The target was a CBS domain-containing protein from Planctomycetota.

Target sequence: MLCPDCGFDNIEGMDSCEACGQSLVSPDPTGKGLEESISRHAIGVLCPAAPLTVEPATPVSSAIASMSEHRVGCMLVVDRESGLLGIFTERDVLTRFSDDISRGQQPVSNFMTENPATVSQDDSIGYALHAMDLGGYRHLPVVDDNDHPIGVISVRDILRFLCVQFAELRTAD

Starting minibinder sequence: SREALIEAFKQAAERFVARLVNILKRDGGDDLDEEDRRLVKELREIIDDEAFWEKLLGHHSFLF

All structures, and all gains or losses in binding, were computed rather than measured.

## Round 1: A12Q and K55E

In the starting binder, A12 in helix 1 lay against target G31, while K55 in helix 3 touched target A172 and hydrogen-bonded to the backbone of R170. The A12Q/K55E mutant had diminished predicted binding and was dropped.

Q12 found a hydrogen bond to the backbone of target L34, but E55 sat near the similarly charged target D173. Repulsion may have outweighed the new bond, although neither substitution was tested alone.

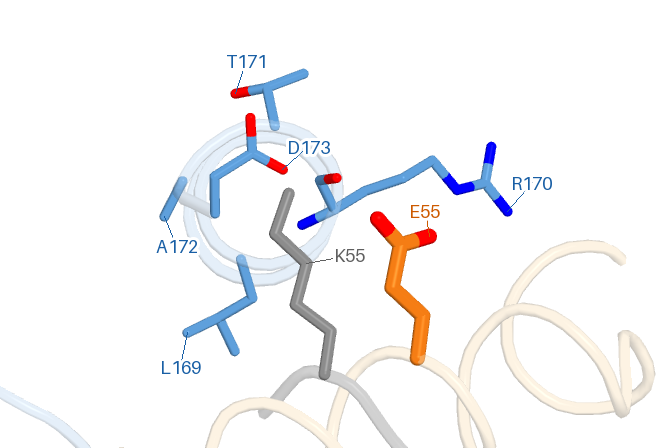
Binder K55E near target R170, A172 and D173, with the old side chain gray, the new one orange and target residues blue. These views use one predicted model apiece and draw its polar contacts as dashes; the text counts only contacts that most of the models share.

## Round 2: E35S and V40A

In helix 2, binder E35 rested on target R156 and formed a salt bridge with R160, and binder V40 touched target L159. With E35S and V40A in place, the target was predicted to be engaged worse than by the starting design, which was retained.

S35 only grazed target R156, and A40 made no lasting contact. Either the lost charge pair or the lost hydrophobic packing could have been responsible.

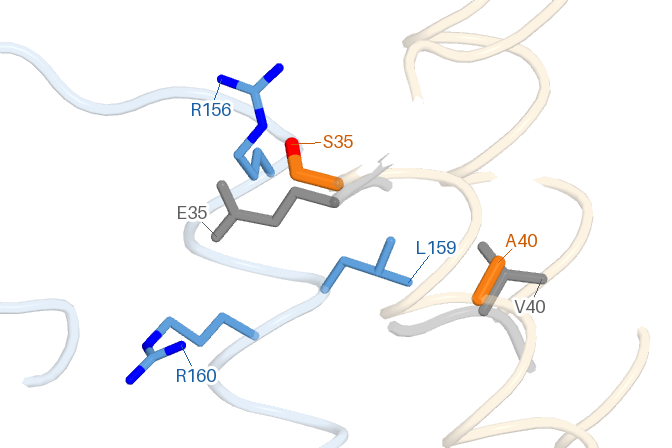
Binder E35S and V40A with target R156, L159 and R160.

## Round 3: A8L and F16Q

In helix 1, A8 skimmed target residues D28 to G31, whereas F16 nestled among target E35, I38, L129 and L162. The A8L/F16Q form was predicted to grip far less tightly and was discarded.

Neither new side chain held a contact, and the binder shifted on the target. Putting polar glutamine at a largely hydrophobic site was the likelier cause, but A8L may have contributed.

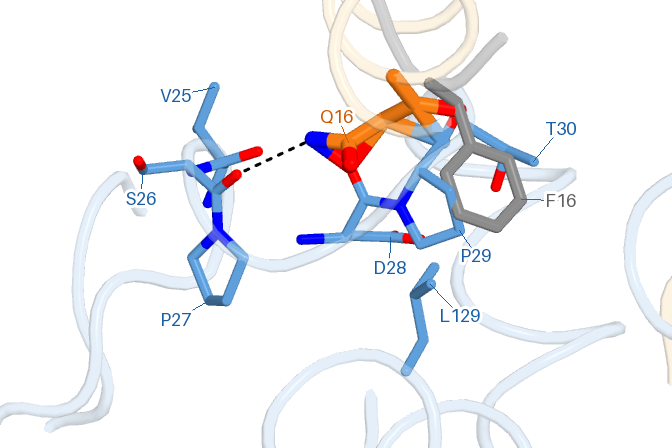
Binder F16Q with target V25 to T30 and L129.

## Round 4: D27T

Binder D27, in helix 1, formed salt bridges with target R91 and R138. The D27T mutant showed enhanced predicted binding and became the working design.

T27 lay against target G136, Y137 and R138, hydrogen-bonded to R138 and made a backbone hydrogen bond with R91. Threonine offers both a methyl group and a hydroxyl, and its close fit to this loop was apparently worth more than the charge pairs.

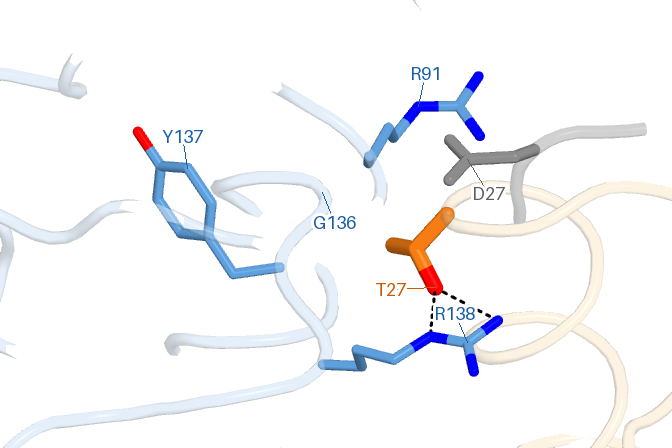
Binder D27T with target R91, G136, Y137 and R138.

## Round 5: E7R and Q11R

Neither E7 nor Q11, early in helix 1, had a stable partner on the target. With E7R and Q11R in place, modelled engagement was better than by the working design, and both were carried forward alongside D27T.

R7 formed a salt bridge with target D5, and R11 hydrogen-bonded to the backbone of target P4. The long, positive side chains probably helped by reaching the target's N-terminal loop, though their separate shares were unknown.

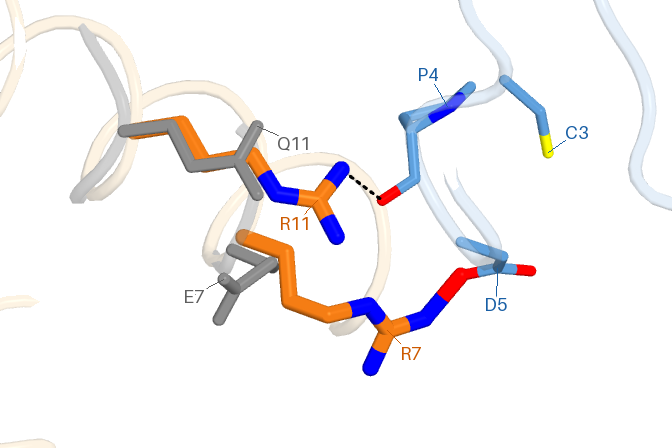
Binder E7R and Q11R near target C3, P4 and D5, with the old binder laid onto the new pose.

## Round 6: F16L and L56F

Binder F16 now sat against target I38, L129 and L162, while L56 in helix 3 just brushed target L169. The F16L/L56F form was predicted to hold the target less tightly and was set aside.

F56 reached target L34 and L169, but L16 kept only target I38 and L162. Any gain in helix 3 seemed too small to offset the loss in helix 1.

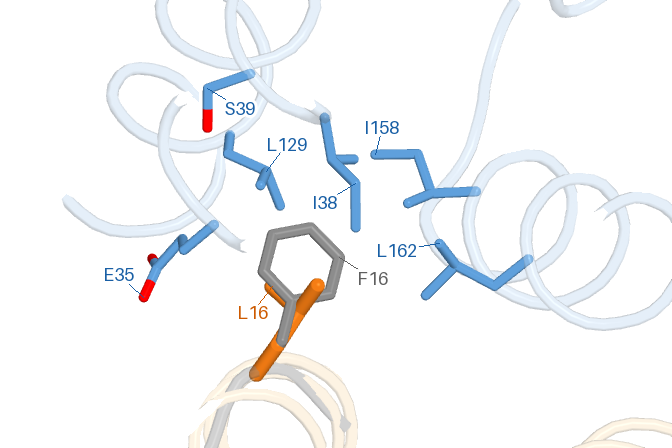
Binder F16L with target I38, L129 and L162.

## Round 7: L56F

L56F was next made alone, replacing the leucine that scarcely reached target L169. Predicted binding was roughly preserved in this mutant, and the working design kept L56.

The ring again met target L34 and L169, so added contact did not by itself bring an advantage. This pointed to F16L as the source of the previous loss.

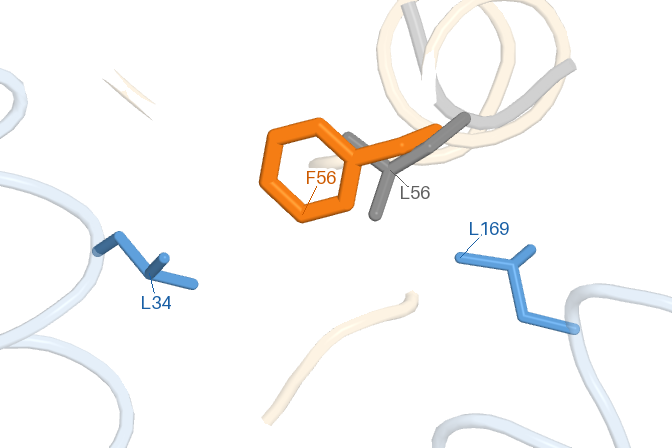
Binder L56F with target L34 and L169.

## Round 8: F16L

F16L alone removed the binder ring that touched target I38, L129 and L162. With it in place, the target was predicted to be engaged less well, so F16 stayed.

Leucine again missed target L129. Hydrophobic character alone appeared insufficient here, and the site probably needed the reach and broad face of phenylalanine.

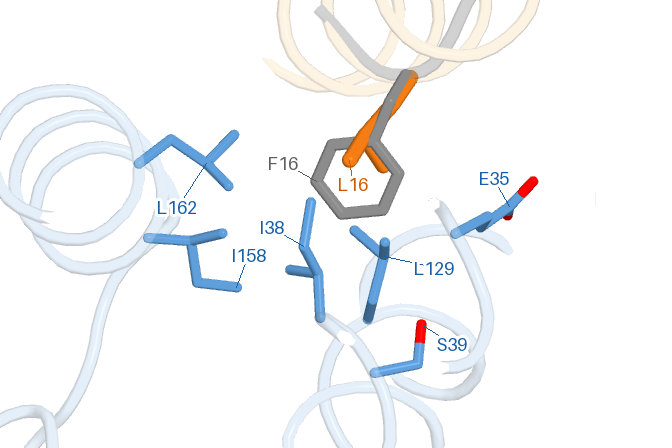
Binder F16L among target E35, I38, L129 and L162.

## Round 9: L43A

From helix 2, L43 contacted L159, L162, C163 and F166 along a target helix. The L43A form had a weaker computed grip and was not kept.

Alanine retained only target F166. Shortening the side chain likely left a gap where the two helices met.

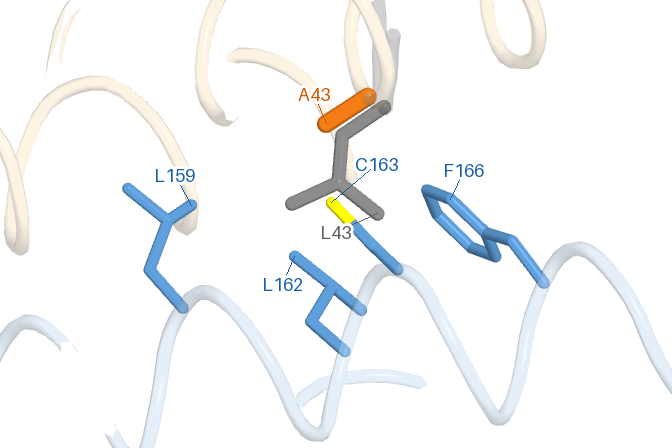
Binder L43A with target L159, L162, C163 and F166.

## Round 10: L24A

L24, in helix 1, leaned on target R138 and V155 and made a backbone hydrogen bond with R138. The L24A mutant showed diminished predicted binding, leaving the working design unchanged.

A24 hardly reached either residue, and binder T27 lost its hydrogen bond to target R138. Leucine may therefore have both filled space and steadied that arginine.

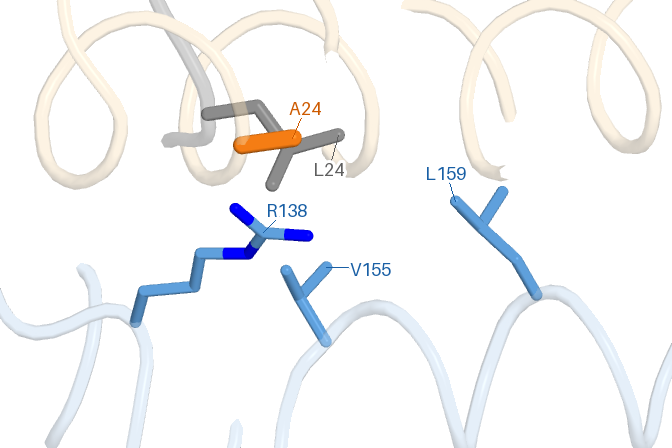
Binder L24A with target R138, V155 and L159.

## Round 11: F62L

F62, in the binder's C-terminal loop, rested on target L169. With F62L in place, modelled engagement was about as good as by the working design, which kept F62.

Leucine made the same contact, suggesting that this position, unlike position 16, did not need an aromatic ring.

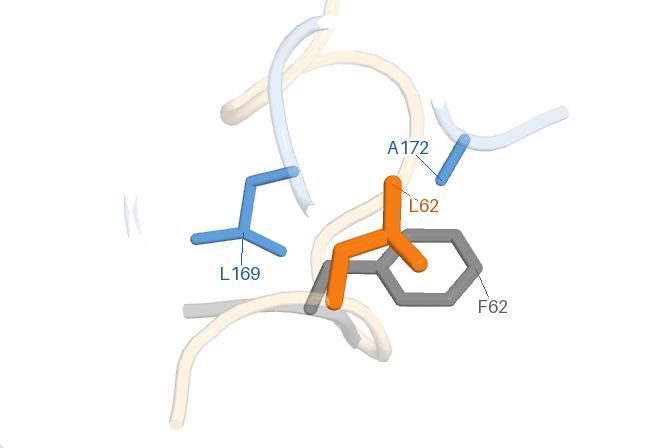
Binder F62L with target L169 and A172.

## Round 12: T27D

T27D restored the original aspartate where threonine had touched target G136, Y137 and R138. This form was predicted to grip less tightly, and T27 remained.

D27 regained its salt bridge with target R91 but gave up the loop packing and the hydrogen bond to R138. The reversal supported the inference that fit mattered more than charge here.

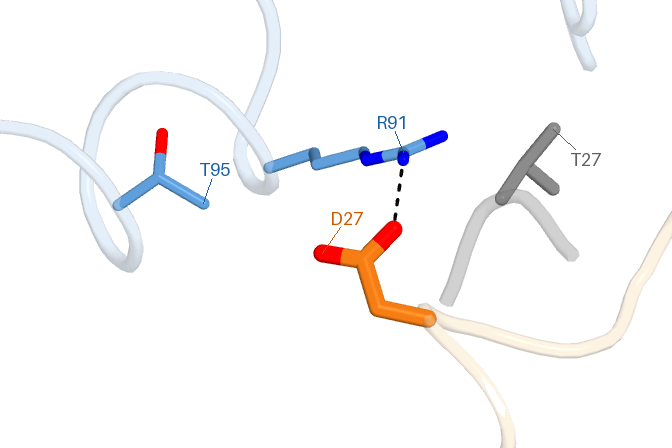
Binder T27D near target R91 and T95, with the old binder laid onto the new pose.

## Round 13: D49E

D49, in the loop between binder helices 2 and 3, lay against target R170 and formed a salt bridge with it. The D49E mutant had about the same predicted binding and was not adopted.

Glutamate kept the salt bridge, perhaps because the flexible arginine could accommodate either length of acid.

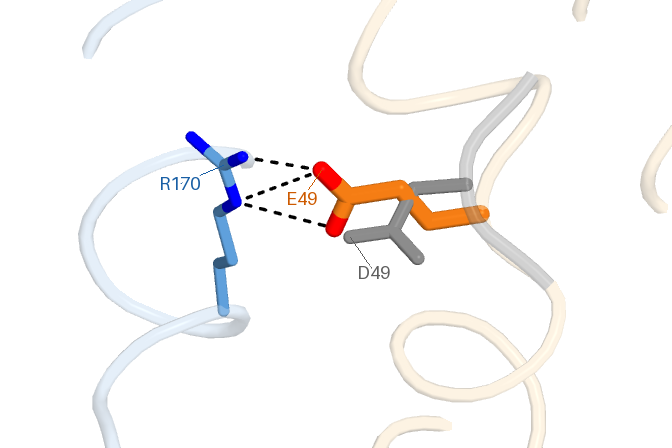
Binder D49E with target R170.

## Round 14: L24A and I46A

Binder L24 touched target R138 and V155, and I46 in helix 2 touched target F166, A167 and R170. With L24A and I46A in place, computed engagement was worse, and neither was retained.

A24 kept only a backbone hydrogen bond with target R138, and A46 touched only target F166. Lost packing was the probable cause, but since L24A had been unfavorable alone, the cost of I46A remained uncertain.

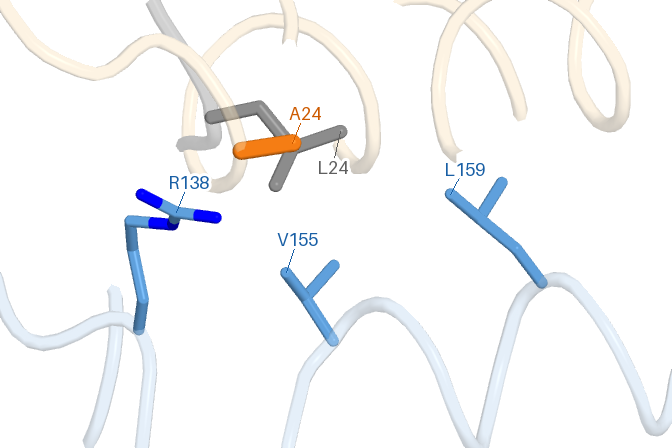
Binder L24A beside target R138, V155 and L159.

## Round 15: L24A and E42F

L24A, at the contact with target R138 and V155, was now paired with E42F in helix 2, where glutamate had touched target C163. This form was predicted to grip far less tightly and was rejected.

F42 met target C163 and A167, but A24 lost its hold and the binder adopted a different pose. The drop exceeded that for L24A alone, so E42F may have added harm, at least in this combination.

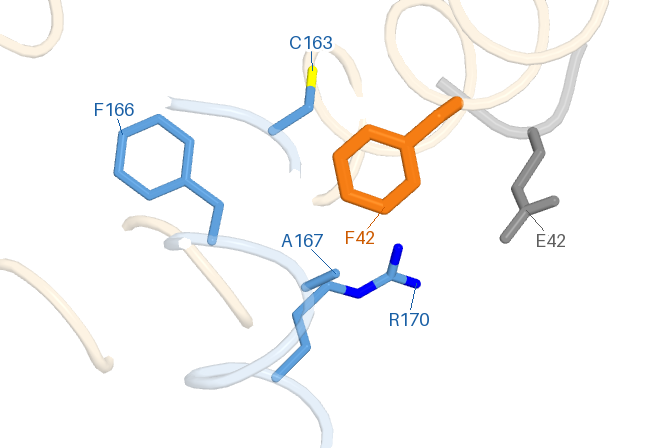
Binder E42F near target C163 and A167, with the old binder laid onto the new pose.

## Round 16: R26Y

R26, in helix 1, formed a salt bridge with target D133. The R26Y mutant showed greatly diminished predicted binding, and the working design stood.

Tyrosine touched target G136 instead, while binder T27 lost its contact with that glycine. A neutral ring could not replace the charge pair and may also have disturbed the neighboring threonine.

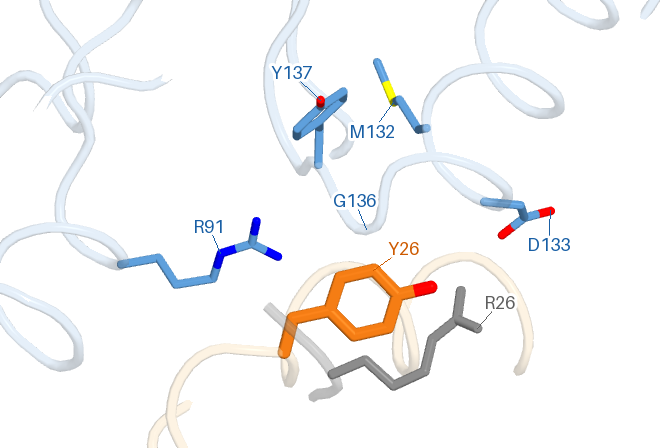
Binder R26Y with target R91, D133, G136 and Y137.

## The final design

The best design carried E7R, Q11R and D27T, and was predicted to bind far better than the start, with a confidently modelled interface.

Final sequence: SREALIRAFKRAAERFVARLVNILKRTGGDDLDEEDRRLVKELREIIDDEAFWEKLLGHHSFLF

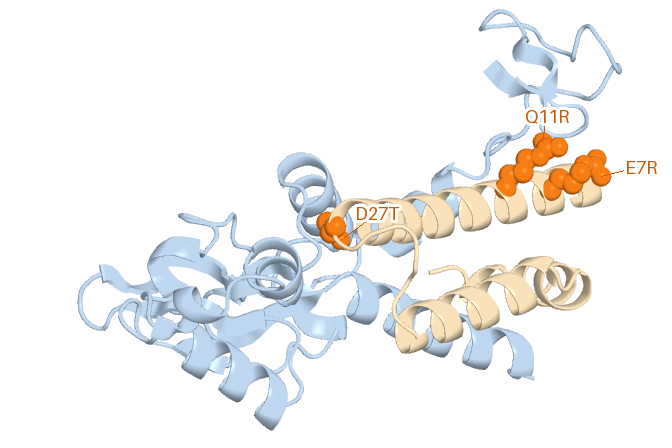
The final complex, with the target pale blue, the binder pale orange and side chains that differ from the start as orange spheres.

## What the predictions favored

The predictions favored large hydrophobic side chains at the center of the interface: binder F16 against target I38, L129 and L162, binder L24 against target R138 and V155, and binder L43 against the target helix from L159 to F166. Around these, they favored arginine at binder position 26 for target D133, threonine at 27 for the target's G136 to R138 loop, and the pair of arginines at 7 and 11 for target D5 and P4. Binder positions 49, 56 and 62 tolerated conservative substitutions.

The changes to avoid were shrinking F16, L24 or L43, replacing R26 with tyrosine, and returning aspartate to position 27. Paired substitutions also argued, less firmly, against trimming binder E35 and V40 together or placing an acid at position 55 near target D173.